Scientist: A glutamate on one of the target's helices sits between two charged arginines reaching in from the binder. That is the most distinctive residue I see in this site on Mini-ribonuclease 3 from an Oscillospiraceae bacterium, and our binder is a 65-residue minibinder.

The target sequence is MTRPVAWTIPALAYLGDAVMEVFVREHLVAKGLAHSAVLNREALKYVRASAQAVAADRLLPLLSEEETAWFHRGRNSKHLNFPKNADPADYRKATGLEVLFGYLHESGQNDRARELFAAGYELQKESMKKEEQKHEKSEN

The starting binder is QSEEEIIEDAEKLFEFFRLVKRELIEHDYSLEELFKLAYKNFGKNKKLYYIALKIIIYLYARYSQ

This is the structural model for those sequences.
Amino acid sequence: MTRPVAWTIPALAYLGDAVMEVFVREHLVAKGLAHSAVLNREALKYVRASAQAVAADRLLPLLSEEETAWFHRGRNSKHLNFPKNADPADYRKATGLEVLFGYLHESGQNDRARELFAAGYELQKESMKKEEQKHEKSEN
Amino acid sequence: QSEEEIIEDAEKLFEFFRLVKRELIEHDYSLEELFKLAYKNFGKNKKLYYIALKIIIYLYARYSQ
Repeated sequence: MTRPVAWTIPALAYLGDAVMEVFVREHLVAKGLAHSAVLNREALKYVRASAQAVAADRLLPLLSEEETAWFHRGRNSKHLNFPKNADPADYRKATGLEVLFGYLHESGQNDRARELFAAGYELQKESMKKEEQKHEKSEN
Repeated sequence: QSEEEIIEDAEKLFEFFRLVKRELIEHDYSLEELFKLAYKNFGKNKKLYYIALKIIIYLYARYSQ
């Protein structure tokens, strides 16, 4: 049984940040990126707030009612004031996404979390493009 | 300190961790700027302020450019 304190919105966002980081790093390693500096630089394309906001927008029509509720609890939560370079809409969506992934992780729905991660970042399109390039090279 | 206050304090530190990490990933922050931010958010609570400083040092070492 998960304790109620562990499922506060800030705690779920904190956990969700880590869950998504794992998925990002798994994806990058699977693409054959081996150097840590390259991996860190490429990870920025997935973990920055604007990228997470785009992923969230793609996911919204795919979410169940319960998943949607968790996303909005995170999106609508209070935030600390950050004075520099903040885009409040992107940060709110990114927080909603992190809460959603924290919830999925804490409720044991890891396969669902991976499915949504892949959909939000359109990883199937990347995989299909990579397979087409591989096929073209083997024919040539 | 009540249980509710302890939970609220922890929630603020969890959010601070995430926001500092995001700011270091997306922007060039100096340690001085981040320390000022910690003071702005936690300066009235010495214990939380020092935890926030440790969070900054940890994240800066990992994500600063």

How do they fit together?

Colleague: All the structures and binding effects we discuss are computed predictions, not measurements. That glutamate is the target's E98, and it forms salt bridges with binder R18 and R22. Both belong to the binder's first helix, which supplies most of the interface. Near its start, binder F14 rests on target P10, A11 and Y14. Further along, binder K21 pairs with target D17 and E21, and binder I25 lies against target L44 and V47. A target loop running from H79 to N85 flanks the site.

Scientist: The first trial is F16Y, in the binder's first helix. What happens?

Colleague: Predicted binding is about the same. Binder F16 rests against target L80, whereas the more polar tyrosine makes no steady contact. Binder K12 now touches L80, which may compensate. The starting design remains the best design so far.

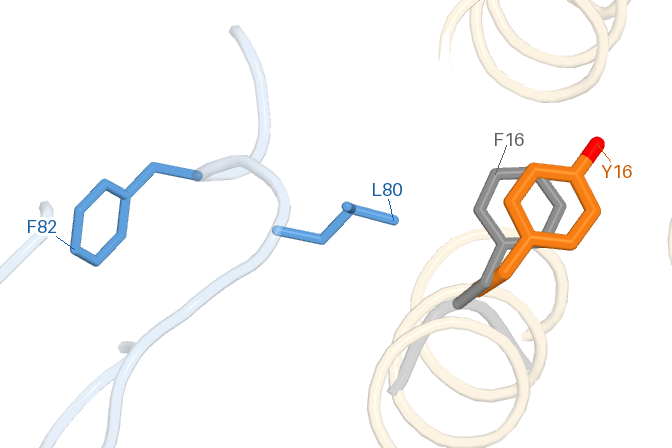
Binder mutation F16Y near target L80 and F82, with the old side chain in gray, the new one in orange and target residues in blue. The close-ups each come from a single predicted structure, whose polar contacts are dashed; only those that persist from model to model count as bonds in the text.

Scientist: What about E11L+F14Y, earlier in that helix?

Colleague: The pair is predicted to be harmless, with no gain, and is not kept. Leucine at binder position 11 holds on to target P10 but loses T8. Tyrosine at binder position 14 still meets the target's Y14 but leaves P10 and A11. The smaller set of contacts doesn't explain why the design holds level.

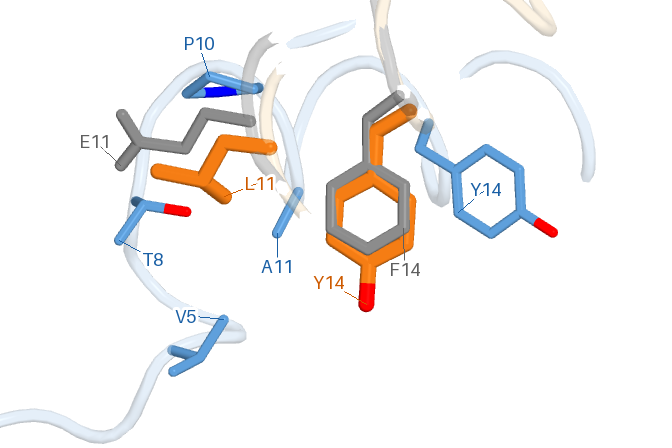
Binder mutations E11L+F14Y beside target V5, T8, P10, A11 and Y14.

Scientist: And E11I alone?

Colleague: It makes no real difference to predicted binding, so we leave it. Isoleucine touches target T8 and P10 just as glutamate does, and binder I25 picks up target R48. Apparently the negative charge is dispensable here, but a hydrophobic replacement adds little.

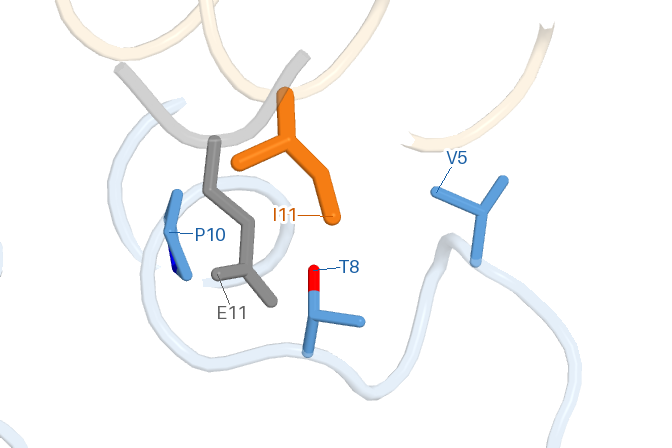
Binder mutation E11I beside target V5, T8 and P10.

Scientist: How does L37E do, in the second helix?

Colleague: It is predicted to be harmless but no better, and is set aside. Binder L37 leans on target P83, while the glutamate touches neighboring F82. Tolerating a charge in place of a hydrocarbon suggests that this position is peripheral.

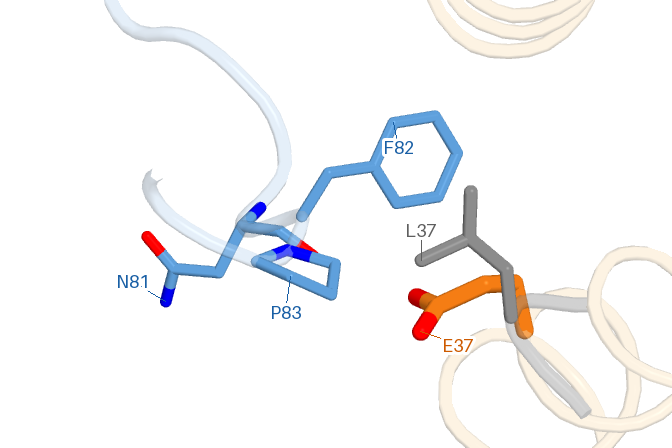
Binder mutation L37E near target N81, F82 and P83.

Scientist: Back in the first helix, what does R22W do?

Colleague: Predicted binding stays about level. Binder R22 hydrogen-bonds to target Q52, lies against Y91 and pairs with E98. Tryptophan gives up the polar links and spreads its ring over target P83, Y91 and A94. Binder K21 switches from target E21 to E98, and binder Y63 hydrogen-bonds to E21. These rearrangements may offset the loss, but we keep the starting design.

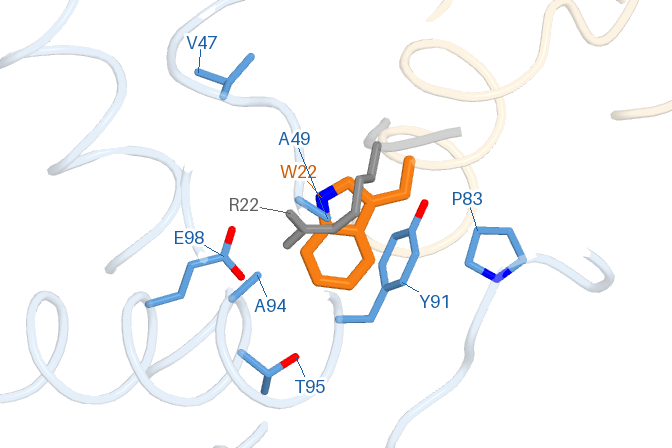
Binder mutation R22W among target V47, A49, P83, Y91, A94, T95 and E98.

Scientist: And next door, E23M?

Colleague: This mutation is predicted to be neutral and is not carried forward. Binder E23 hydrogen-bonds to target Y91, while methionine settles against target P83. Binder Y29 also stops resting on target K84. In this design, a nonpolar contact seems a fair exchange for the hydrogen bond.

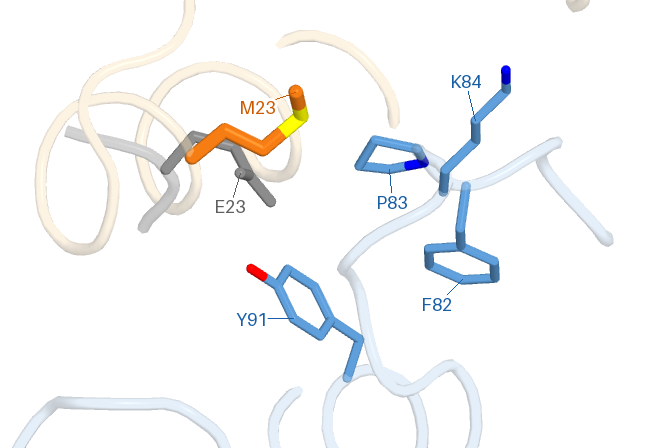
Binder mutation E23M near target F82, P83, K84 and Y91.

Scientist: What comes of E26D, in the loop after that helix?

Colleague: The design is predicted to bind more weakly, so the mutation is dropped. Binder E26 lies along target R48 and hydrogen-bonds to the backbone of A49. Aspartate has the same charge but is one carbon shorter, so it may lack the reach. That is only a guess, because the mutant's placement on the target is too uncertain to read contacts from.

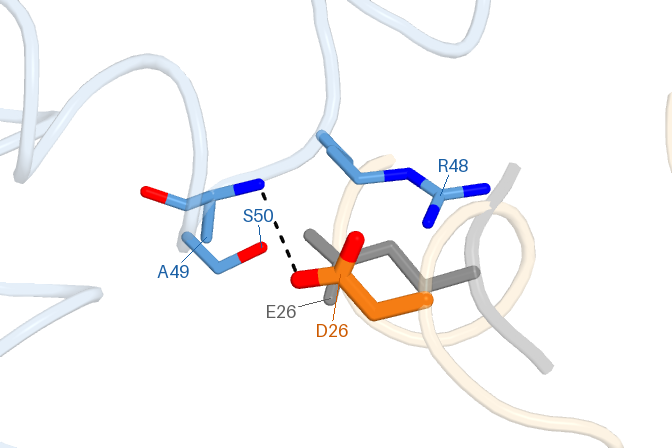
Binder mutation E26D near target R48, A49 and S50.

Scientist: And Q65G, at the binder's C-terminus?

Colleague: It is predicted to be harmless, without helping. Neither glutamine nor glycine has a lasting contact with the target, which probably explains the indifference. Binder Y29 loses its side-on contact with target K84 at no apparent cost. The starting design still stands.

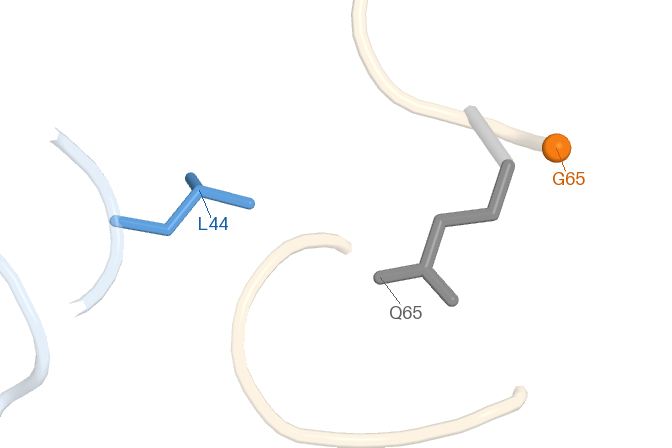
Binder mutation Q65G, shown with target L44.

Scientist: How does the trial with E15D+R22K turn out?

Colleague: This design is predicted to bind more tightly and becomes the best design so far. Binder E15 hydrogen-bonds to target H79 and the backbone of L80; the shorter aspartate leaves both and touches target P10. At binder position 22, lysine keeps arginine's links to target Q52, Y91 and E98. It also hydrogen-bonds to the backbone of target V47 and rests against A49 and P83. The slimmer side chain may fit this spot better, but the mutations arrive together, so neither can take the credit alone. Both go forward.

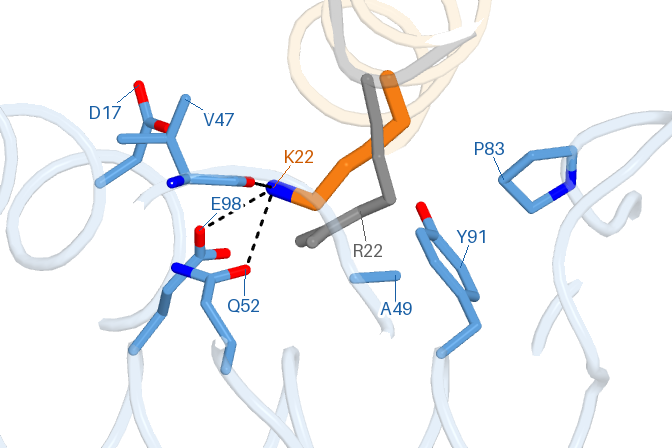
Binder mutation R22K among target D17, V47, A49, Q52, P83, Y91 and E98.

Scientist: On that new background, what about F14W+E23D?

Colleague: Predicted binding hardly moves, and neither is kept. Tryptophan covers target P10, A11 and Y14 like the phenylalanine, though it misses V5, which binder F14 now reaches. Binder E23 now touches target P83 and hydrogen-bonds to the backbone of K84, and aspartate does the same. Each replacement preserves the basic chemistry, aromatic or acidic, which may be why the pair is tolerated.

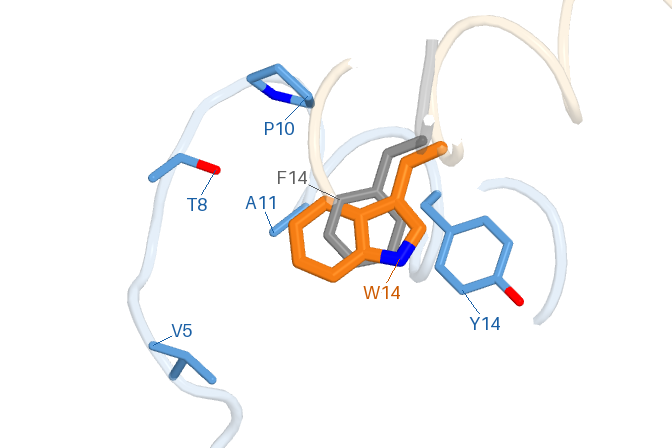
Binder mutation F14W beside target V5, T8, P10, A11 and Y14.

Scientist: What does E23K do?

Colleague: It is predicted to be harmful, so glutamate stays. Lysine still touches target P83 but loses the hydrogen bond to the K84 backbone. Binder L19 and H27 also lose contacts with that target loop, although binder D28 gains a hydrogen bond to N85. An amine cannot accept a backbone hydrogen bond as a carboxylate can, and its positive charge may sit poorly near target K84.

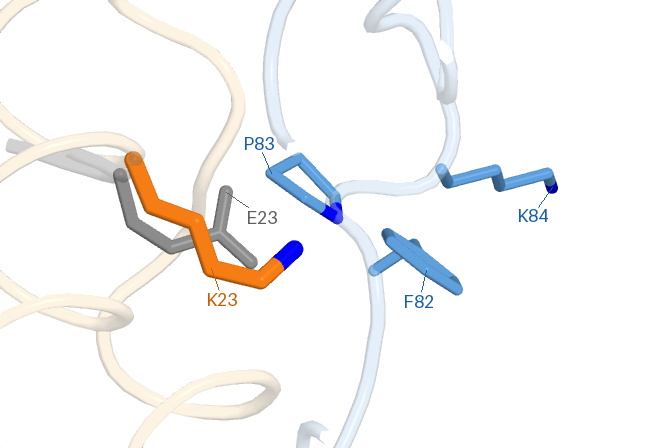
Binder mutation E23K near target F82, P83 and K84.

Scientist: And E11K+F14V?

Colleague: Together they are predicted to make the binder hold more weakly, and both are discarded. Lysine keeps glutamate's contacts with target T8 and P10. Valine still meets target P10 and Y14 but loses V5 and A11. A small side chain may cover this patch less well than a ring, though the charge reversal at binder position 11 could also be responsible.

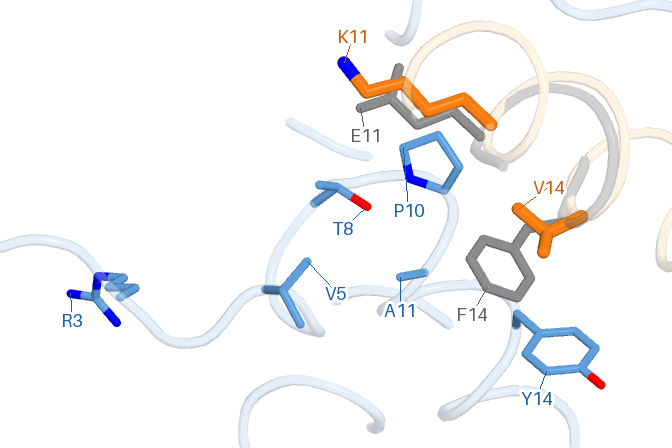
Binder mutations E11K+F14V beside target R3, V5, T8, P10, A11 and Y14.

Scientist: How about F17L+E23Y?

Colleague: That pair is predicted to be harmful and is not kept. Binder F17 lies against target Y14, but leucine makes no steady contact, and binder R18 loses Y14 too. Tyrosine at binder position 23 rests on target P83 and Y91 without the hydrogen bond to the K84 backbone. New links appear, including a salt bridge from binder K22 to target D17, but seem not to compensate. Either mutation could be to blame.

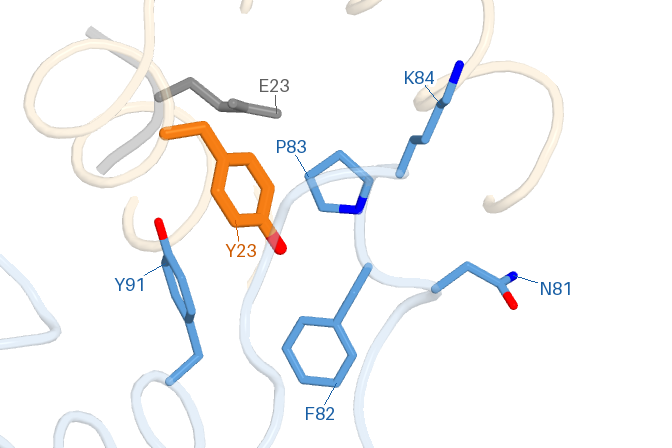
Binder mutation E23Y near target N81, F82, P83, K84 and Y91.

Scientist: And F17Y by itself?

Colleague: The prediction is essentially unchanged, so phenylalanine stays. Tyrosine preserves the contact with target Y14, suggesting that either ring can serve. Elsewhere, binder E33 gains a salt bridge to target K84 and binder F14 loses target V5.

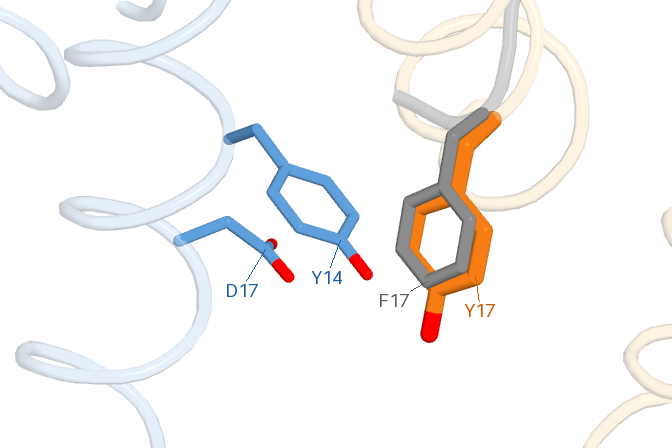
Binder mutation F17Y beside target Y14 and D17.

Scientist: One position along, what happens with R18Y?

Colleague: The design is predicted to bind far more weakly, and arginine stays. Binder R18 lies against target A13, Y14 and T95, hydrogen-bonds to T95 and forms a salt bridge with E98. Tyrosine has neither the positive charge nor the long, flexible chain. No reliable arrangement of the complex emerges for it, so I can only infer that this combination of packing and charge anchors the helix.

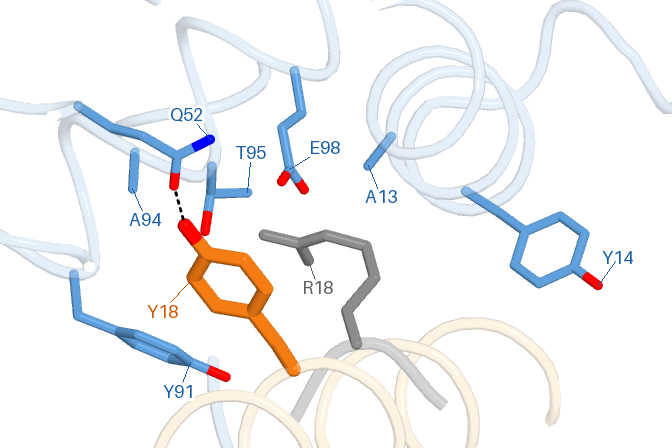
Binder mutation R18Y among target A13, Y14, Q52, Y91, A94, T95 and E98.

Scientist: What about E3Q, near the binder's N-terminus?

Colleague: It is predicted to be harmless, with no benefit, and is left out. Binder E3 only grazes target T2, and glutamine has no steady contact, so there seems little to lose. Farther off, binder E26 replaces H27 against target N85.

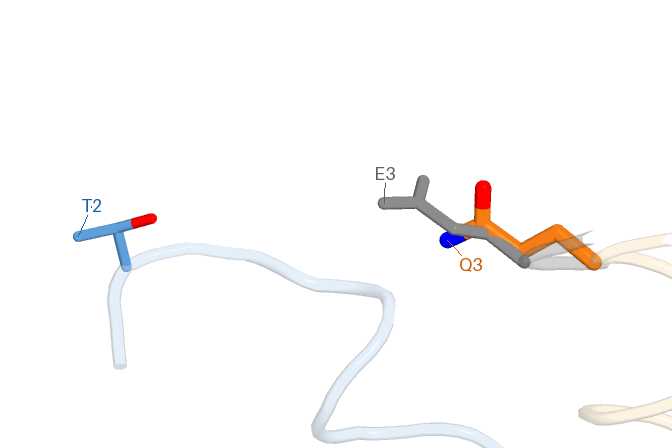
Binder mutation E3Q near target T2.

Scientist: And H27D, in the loop after the first helix?

Colleague: This one is predicted to be helpful, and it joins the best design so far. Binder H27 touches and hydrogen-bonds to target N85, while aspartate has no lasting target contact. However, binder E23 now hydrogen-bonds to both the side chain and backbone of N85, and binder E26 settles against it. The gain looks indirect: removing histidine may let its neighbors engage the target loop better.

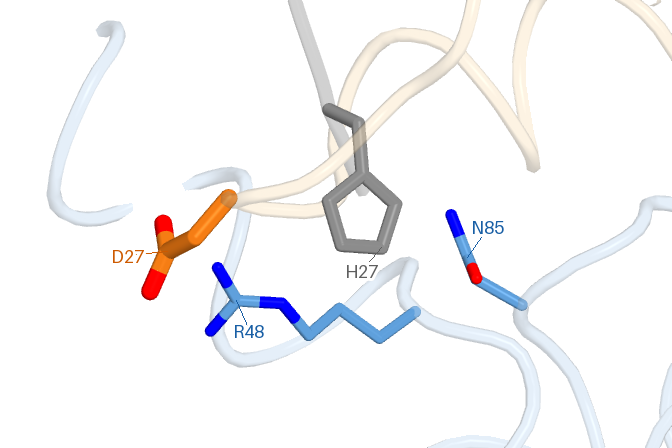
Binder mutation H27D near target R48 and N85.

Scientist: With that in place, how does E11N fare?

Colleague: The design is predicted to bind more tightly, making it the best design so far. Asparagine retains glutamate's contacts with target T8 and P10 and adds a hydrogen bond to T8. Isoleucine touches the same residues without a predicted gain, so a short, neutral side chain that can hydrogen-bond may be what suits this spot.

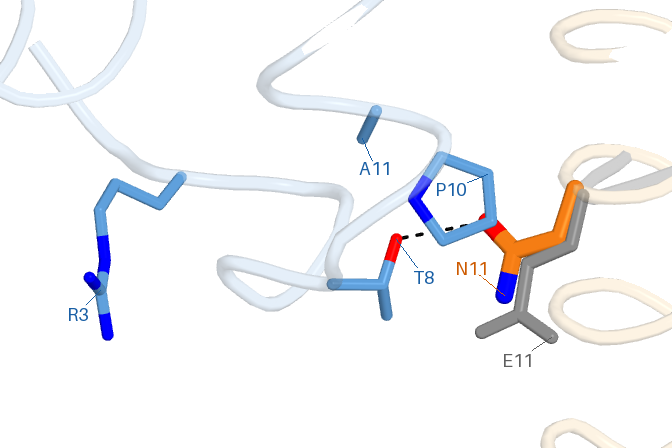
Binder mutation E11N beside target R3, T8, P10 and A11.

Scientist: And E23K on this background?

Colleague: Once more, the design is predicted to bind more weakly. Binder E23 hydrogen-bonds to the backbone of target K84 and N85 and to the N85 side chain. Lysine loses these, instead bonding to the backbone of target F82 and touching P83. Despite some new contacts elsewhere, binder L19 slips off target F82 and P83, and binder I25 off V47. The acid seems the better match for this loop, and it stays.

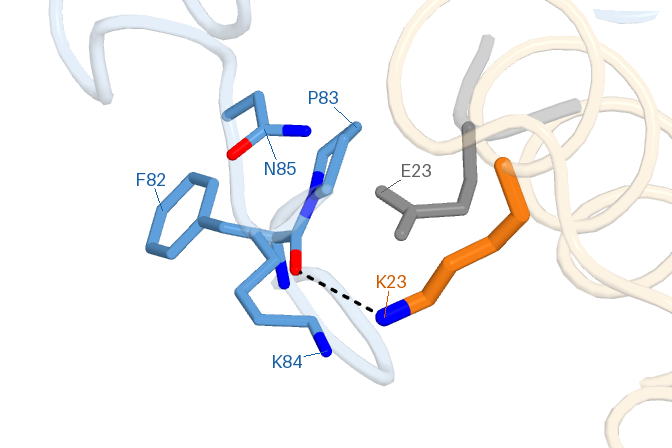
Binder mutation E23K near target F82, P83, K84 and N85.

Scientist: Which design is best overall?

Colleague: The one carrying E11N+E15D+R22K+H27D. It is predicted to bind far more tightly than the start, and its interface is modelled with confidence.

Its sequence is QSEEEIIEDANKLFDFFRLVKKELIEDDYSLEELFKLAYKNFGKNKKLYYIALKIIIYLYARYSQ

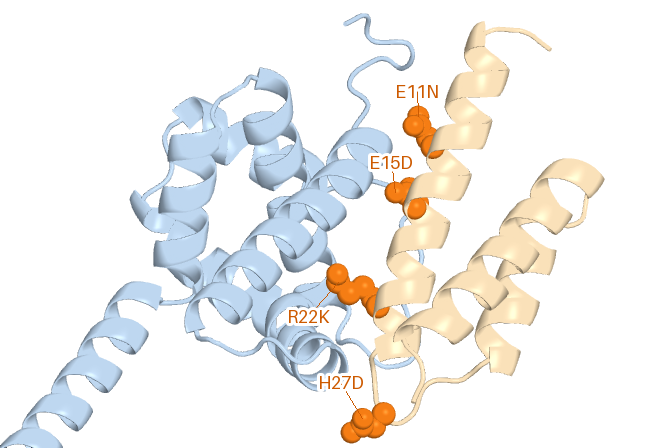
The final complex, with the target in pale blue, the binder in pale orange and side chains that differ from the start as orange spheres.

Scientist: So what does this target want from a binder?

Colleague: The predictions favor a helix that presents long, positive side chains to the target's acidic residues. Binder R18 meets target T95 and E98, and binder K22 joins it at E98 while reaching Q52 and V47. Binder K21 pairs with target D17 and E21, though no trial tests it directly.

Around those charges, they favor aromatic rings at binder positions 14 and 17 against target Y14, and asparagine at binder position 11 for target T8. Binder L19 and I25, also untested, supply hydrophobic contacts with the target's P83 loop and its L44 and V47 patch. Binder position 23 does well with an acid facing target K84 and N85, alongside aspartate at binder position 27. Aspartate at binder position 15 has support only together with K22.

The predictions argue against tyrosine at binder position 18 above all, and also against lysine at 23 and shortening the glutamate at 26. Replacing the rings at binder positions 14 or 17 with smaller aliphatic side chains looks risky too, although that evidence comes only from paired mutations.